A minibinder for a Ruminococcus toprim domain-containing protein

The binder covered a mostly helical surface of a toprim domain-containing protein from Ruminococcus, where aromatic and aliphatic side chains lay among polar and charged ones. All structures and binding effects here were computed, not measured, and remain predictions however plausible they look.

Target sequence: MGVGSLSDVLFVFEAFIDLFSFITLYQLDENWHTYNYIALGGLNLEALKKCVEDYPHIKKIYICTDNDINSSDGKNHGQDFAKKAQKLFQVKYKTEIITPKLKDWNEILKQRSQSYGK

Starting binder: SEKREKLLQKAVQVLVALEEAEKKSGGGLSGIFEAFKNSVEPLINSNPRMRELADRVSEVQSDPDISSDERQARIQQLLIGLFFAWLDELAKLA

Here is the predicted structure of the unmutated complex.
């Protein structure tokens, strides 16, 4: 489980590949065991609720869901979820939203890994 | 920083495999697991902890007593554990 660190910080993602990419981008210099991580398997608020219930030492939540800026329905479902989750959890937890500059962290890692003209 | 660059390069190679698997499977976790396992297979074969975690995924995949949602949640947890064990092993090569 990516939730077993003594830290009171939790990073939340929609899927494993986003979690994989985020740690690869930003956590290789900081021991990746430093924090706790979860991939929800979608925009699943109940999974997040269960996680913090199962791990009561968590006190700070970084919500790192997708940035659906080019969605077919014109809605940014990942950021809408992040705002809803923040509003719900900020009563009991410190919360912050970390928004990827592209659709998701996977796209950012791919962009940075290319040797092509960036 | 040279150690970090090697980890980054290896992680990017794994990412390519994971993304192809996600595309082919429509996001199925079993496909993503197989892609990760195949991408890091030499270390799984030689590292008892990684082998144990991979075996546990197989057990959860075939467990008839849990719901689809619970199966998915357990496989994601194990896959994260496998990823951390892989990073730990790569870091020990220093």
């Amino acid at each position: 489980m990516g939730v077993g660190s003594l830290s009171d910080v939790l990073f939340v993602f929609e899927a494993f590949i986003d979690l994989f990419s985020f740690i690869t981008l930003y956590q290789l210099d900081e021991n990746w065991h430093t924090y706790n991580y979860i991939a929800l398997g979608g925009l699943n608020l109940e999974a997040l609720k269960k996680c913090v219930e199962d791990y009561p030492h968590i006190k700070k939540i970084y919500i790192c869901t997708d940035n659906d800026i080019n969605s077919s329905d014109g809605k940014n479902h990942g950021q809408d979820f992040a705002k809803k989750a923040q509003k719900l959890f900020q009563v009991k937890y410190k919360t912050e939203i970390i928004t990827p500059k592209l659709k998701d962290w996977n796209e950012i890692l791919k962009q940075r890994s290319q040797s092509y003209g960036k | 920083s040279e150690k970090r660059e090697k980890l980054l390069q290896k992680a990017v190679q794994v990412l390519v495999a994971l993304e192809e698997a996600e595309k082919k499977s429509g996001g199925g976790l079993s496909g993503i697991f197989e892609a990760f396992k195949n991408s890091v297979e030499p270390l799984i074969n030689s590292n008892p902890r990684m082998r144990e975690l991979a075996d546990r995924v197989s057990e959860v995949q075939s467990d008839p007593d849990i719901s689809s949602d619970e199966r998915q949640a357990r496989i994601q947890q194990l896959l994260i554990g496998l990823f951390f064990a892989w990073l730990d092993e790569l870091a020990k090569l220093a």

The 94-residue binder laid its first and fourth helices around target Phe16 and Phe20, with some help from its second. Each mutant was made from the best design so far and compared with it.

The first mutant combined E22D in helix 1 with Q76H and D88A in helix 4. Binder Gln76 had rested against target Ala39, while Glu22 and Asp88 only grazed target Ile17 and Trp32. The predicted consequence was roughly preserved binding, and the starting design stayed. His76 reached target Phe16 and Ile38 and hydrogen-bonded to the Ala39 backbone, without a net benefit in this combination.

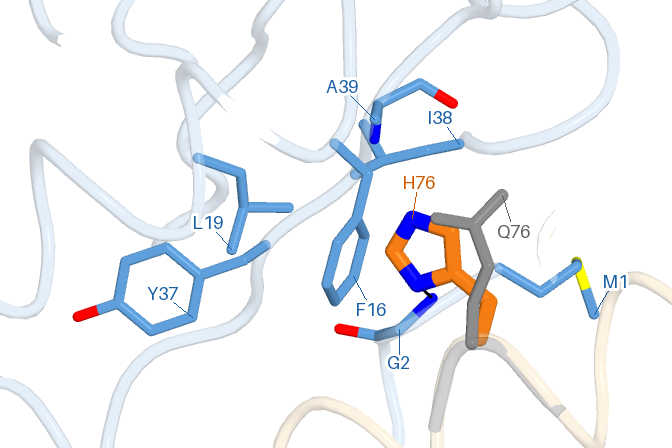
Q76H near target Phe16, Ile38 and Ala39, with the old binder overlaid on the new pose, the old side chain gray, the new one orange and target residues blue. These views use one predicted model apiece and draw its polar contacts as dashes; the text follows the consensus of the predictions, so the two can differ.

Next came R4H and Q77L. Binder Arg4 had formed a salt bridge with target Asp29, and Gln77 had touched target Met1. Predicted affinity was essentially unchanged, and neither was kept. Both new side chains only brushed the target, suggesting that the salt bridge contributed little.

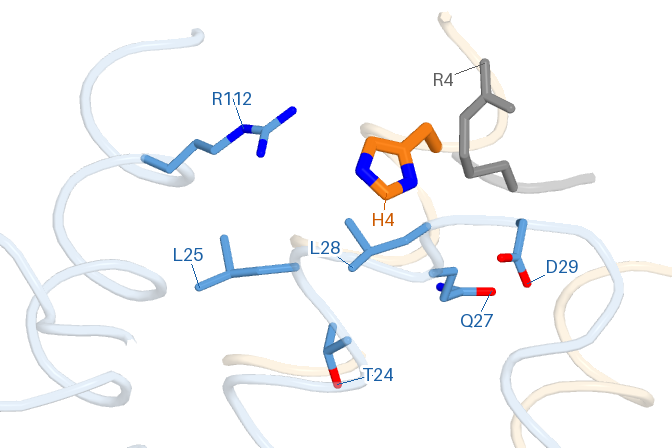
R4H beside target Gln27, Asp29 and Arg112.

A11L, L79A and D88E changed binder residues that had met target Thr24, Phe16 and, faintly, Trp32, respectively. The set was predicted to reduce affinity and was dropped. Leu11 added target Phe20 and Leu28, and Glu88 settled against target Trp32, but Ala79 scarcely reached Phe16. Uncovering that ring may have outweighed the new contacts, or the larger residue at 11 may have displaced helix 1.

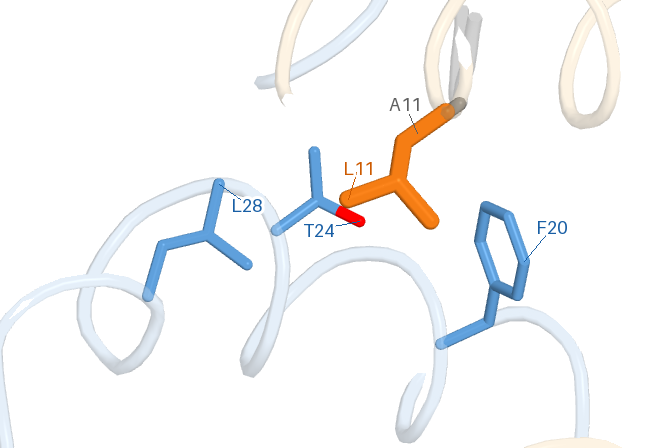
A11L among target Phe20, Thr24 and Leu28.

Q76Y and F83W both lay in helix 4, where Gln76 had touched target Ala39 and Phe83 had met target Phe16, Phe20 and Ile23. The prediction was no real change in binding, so the starting design remained. Tyr76 contacted target Phe16, while Trp83 left that ring and hydrogen-bonded to target Thr24 and the Phe20 backbone. Contacts seem to have been traded about evenly.

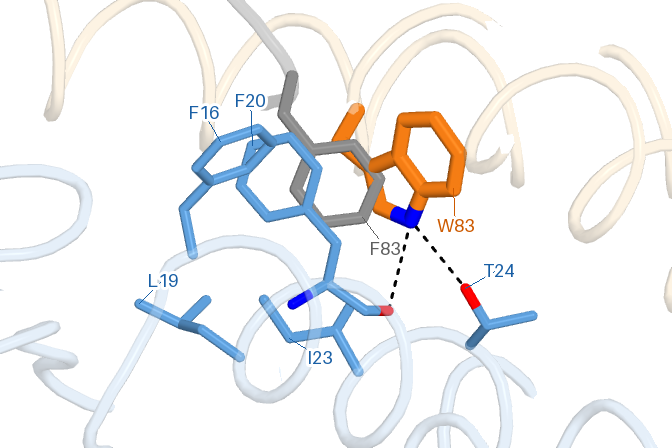
F83W with target Phe16, Phe20, Ile23 and Thr24.

L18F and F84R followed. Leu18, in helix 1, had lain against target Ile17 and Phe20, and Phe84, in helix 4, against target Ile23, Trp32, His33 and Tyr37. The modelled consequence was greatly weakened binding, and the pair was discarded. Phe18 kept only target Phe20. Arg84 hydrogen-bonded to the target His33 backbone but lost Ile23 and Tyr37. Poorer hydrophobic fit at either site could have been responsible.

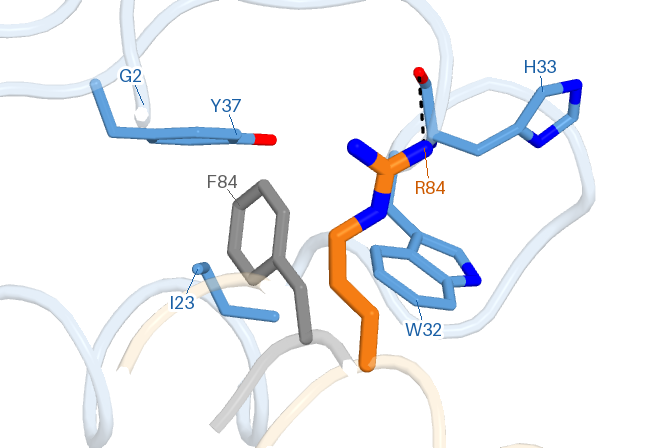
F84R near target Ile23, Trp32, His33 and Tyr37.

L15Y came with Q72L. Binder Leu15 had contacted target Ile17, Phe20 and Leu109, whereas Gln72 had no lasting partner. Computed affinity fell, and neither was retained. Tyr15 kept those neighbours and added hydrogen bonds to target Thr24 and the Phe20 backbone, but binder Trp86 lost target Phe20. Accommodating the larger ring may have disturbed the surrounding fit.

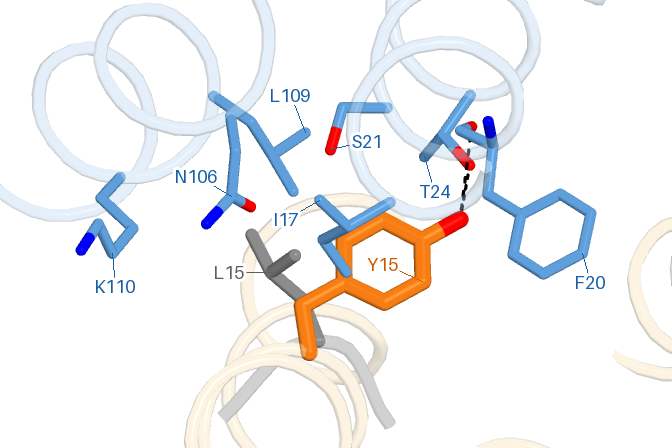
L15Y among target Ile17, Phe20, Thr24 and Leu109.

The next mutant carried A11E, F83D and F84H. Binder Ala11 had touched target Thr24, and the two phenylalanines had covered the target from Phe16 across Ile23 to Trp32 and Tyr37. The combination was modelled as affinity-reducing and set aside. Glu11 hydrogen-bonded to target Thr24, but Asp83 retained only target Phe20, and His84 only His33. A carboxylate is costly to strip of water against a hydrophobic surface, which made Asp83 a plausible cause.

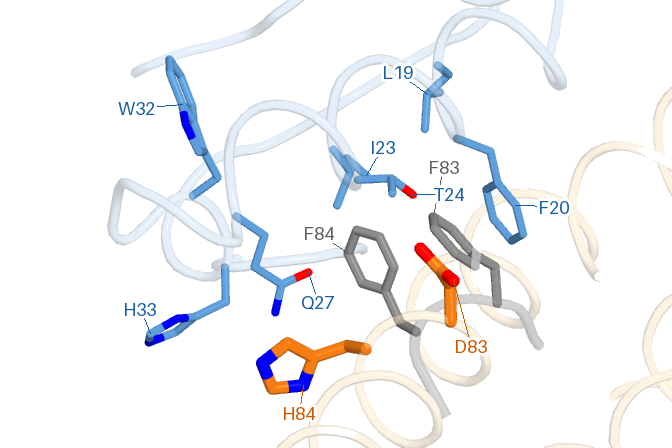
F84H and F83D facing target Phe20, Ile23, Trp32 and His33.

P64T, Q76H and F84Q were then combined. Pro64 sat in a binder loop without a steady partner, Gln76 touched target Ala39, and Phe84 met target Ile23, Trp32, His33 and Tyr37. The prediction was a gain in binding, and this became the best design so far. His76 again engaged target Phe16, Ile38 and the Ala39 backbone, Gln84 only skimmed the surface, and Thr64 stayed free. The contacts did not explain the gain, since the same histidine interactions had brought none in the first mutant. Evidently, though, position 84 did not need a ring.

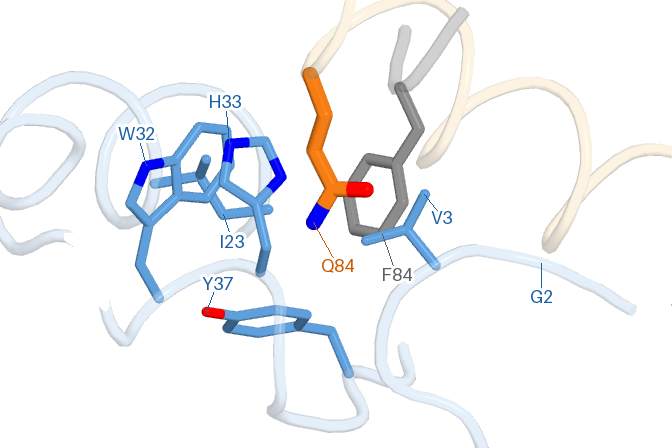
F84Q beside target Trp32, His33 and Tyr37.

On that background came L18I and L79Q. Binder Leu18 had touched target Ile17 and Phe20, and Leu79 target Phe16. The expected consequence was much weaker binding, and both were dropped. Neither new residue held a contact, and binder Val14 also lost target Phe20. The likely cost was reduced cover of both target rings.

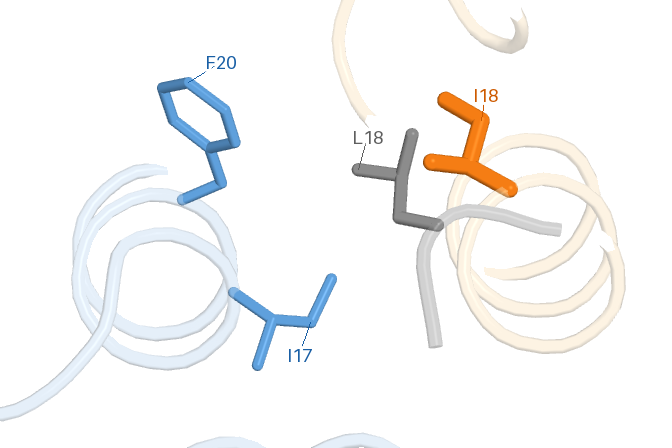
L18I with target Ile17 and Phe20.

V12L, L79M and Q84V came next. Val12, in helix 1, had met target Leu109, Lys110 and Ser113; Leu79 had met target Phe16; and Gln84 had skimmed the region of target Trp32. Predicted affinity dropped sharply, and the mutant was discarded. Leu12 lost target Ser113, Met79 moved from target Phe16 to Phe20, and Val84 found target Ile23 and Trp32. All were hydrophobic, so shape probably mattered as well as greasiness.

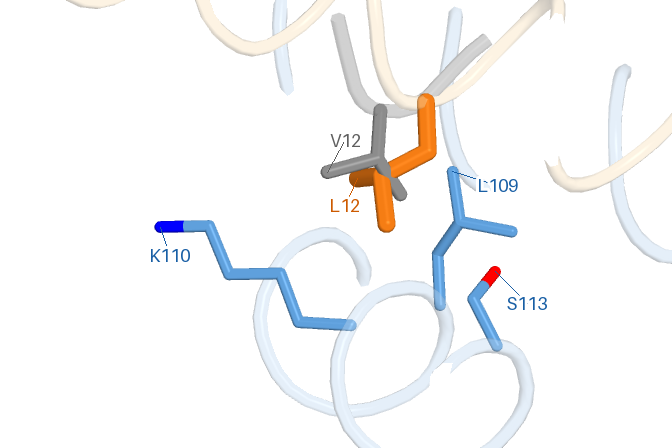
V12L beside target Leu109, Lys110 and Ser113.

A73K and F83I both altered helix 4. Ala73 had made no persistent contact, and Phe83 by now touched target Phe16 and Phe20. The pair was predicted to enhance affinity and was carried into the best design so far. Lys73 formed a salt bridge with target Asp54 and leaned on Tyr55, while Ile83 kept both target rings and recovered Ile23. The new charge pair, a better hydrophobic fit, or both could have helped.

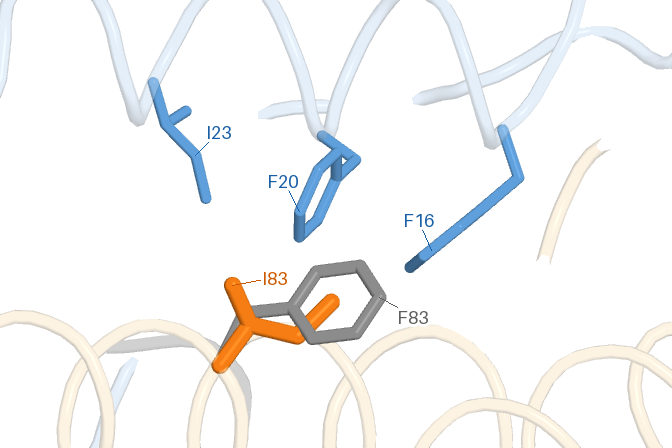
F83I among target Phe16, Phe20 and Ile23.

E5V was paired with L29Q. Binder Glu5 had brushed target Ser113 through Tyr116, and Leu29, in helix 2, had rested on target Phe16. The computed verdict was little change in binding, and neither was adopted. Val5 made only glancing contacts and Gln29 no stable ones, suggesting that this approach to target Phe16 was dispensable.

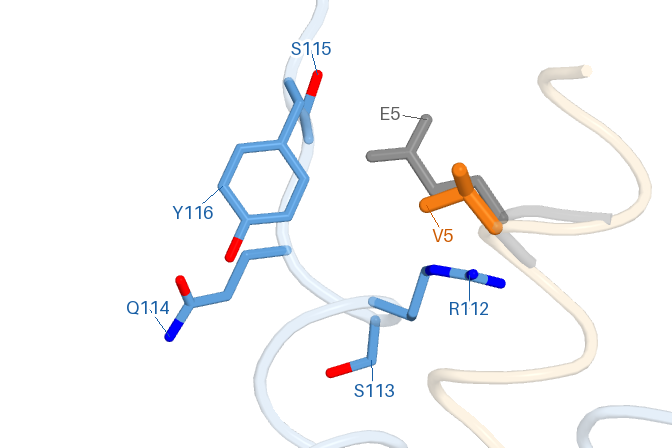
E5V near target Arg112 through Tyr116.

Q9K, L15R and L79D followed. Binder Gln9 had hydrogen-bonded to the target Ser113 backbone, Leu15 had met target Phe20, Asn106 and Lys110, and Leu79 had covered target Phe16. The predicted consequence was severely weakened binding, and the set was rejected. The binder could not be placed reliably, so there were no new contacts to read. Charges facing the two target rings were a likely cause.

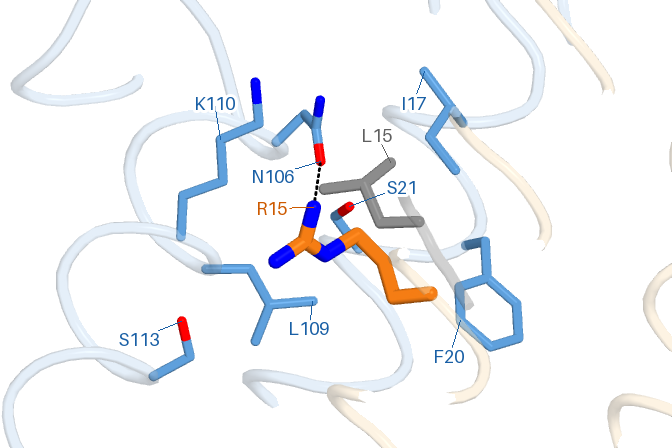
L15R with target Phe20, Asn106 and Lys110.

R4I, L8N and L18M all lay in helix 1. Arg4 had hydrogen-bonded to the target Leu25 backbone near the like-charged Arg112, Leu8 had met target Leu109, Arg112 and Ser113, and Leu18 target Phe20. Modelled affinity stayed about level, and the best design so far stood. Ile4 disengaged and Asn8 lost target Arg112, but Met18 reached target Phe16, Ile17 and Phe20. Flexible, nonpolar methionine seemed acceptable there, although offsetting effects were possible.

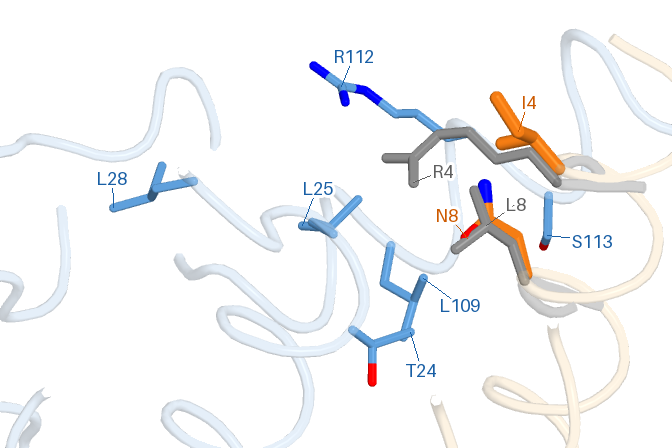
L8N and R4I near target Leu25, Leu109, Arg112 and Ser113.

L15N and L18K replaced binder leucines that shared target Phe20, with Leu15 also touching target Asn106 and Lys110. The pair was computed to be strongly affinity-reducing and was not kept. No trustworthy arrangement of the complex emerged. An amide and a charge presumably made poor cover for the target ring.

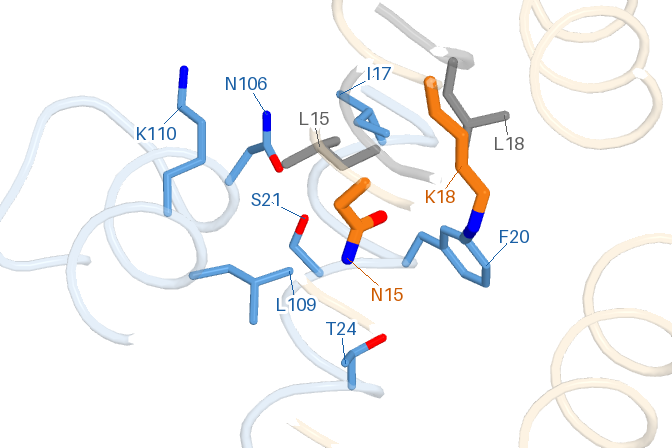
L15N and L18K with target Ile17, Phe20, Asn106 and Lys110.

L7I, E22D and L29M changed binder residues that had touched target Gln27, Ile17 and Phe16, respectively. The prediction was no appreciable change in binding, and none was carried forward. Ile7 and Asp22 only grazed their partners, while Met29 kept target Phe16, consistent with these being tolerant positions.

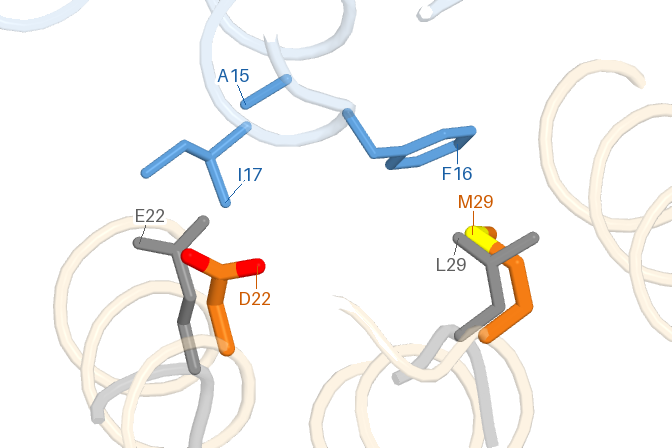
L29M and E22D beside target Ala15, Phe16 and Ile17.

The best design overall carried P64T, A73K, Q76H, F83I and F84Q. Its interface was confidently modelled, and it was predicted to bind far better than the start.

Final binder: SEKREKLLQKAVQVLVALEEAEKKSGGGLSGIFEAFKNSVEPLINSNPRMRELADRVSEVQSDTDISSDERQKRIHQLLIGLIQAWLDELAKLA

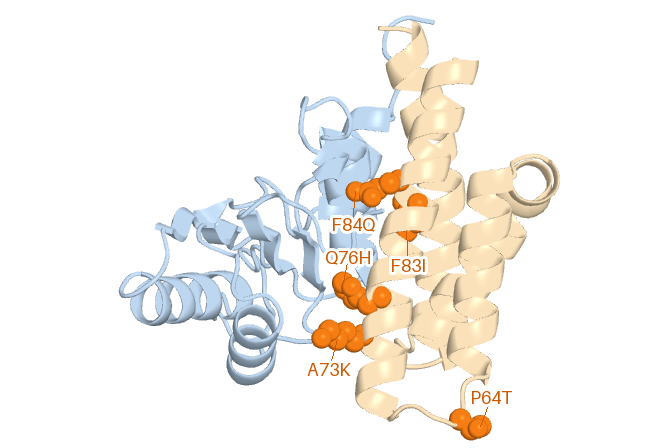
The final complex, with the target pale blue, the binder pale orange and the substituted side chains as orange spheres.

The predictions favored close-fitting, nonpolar cover for target Phe16 and Phe20. On the binder that meant leucine at 15 and 79, leucine or perhaps methionine at 18, and a hydrophobic residue at 83, with isoleucine in the best design. Binder Val14, Ile32, Ile80, Trp86 and Leu87 completed the patch but were never varied. Around it, the favored combination had Lys73 reaching target Asp54, His76 bonding to the target Ala39 backbone, and Gln84 beside target Trp32. Binder positions 4, 5, 7, 8, 22, 29 and 77 appeared forgiving.

The predictions argued against charged or small polar residues at binder positions 15, 18, 79 and 83. Every mutant that replaced Leu15 or Leu79, or enlarged Ala11, fared worse, even with nonpolar replacements at 79 or added hydrogen bonds at 15. Because substitutions always came in groups, these preferences remain inferences from combinations.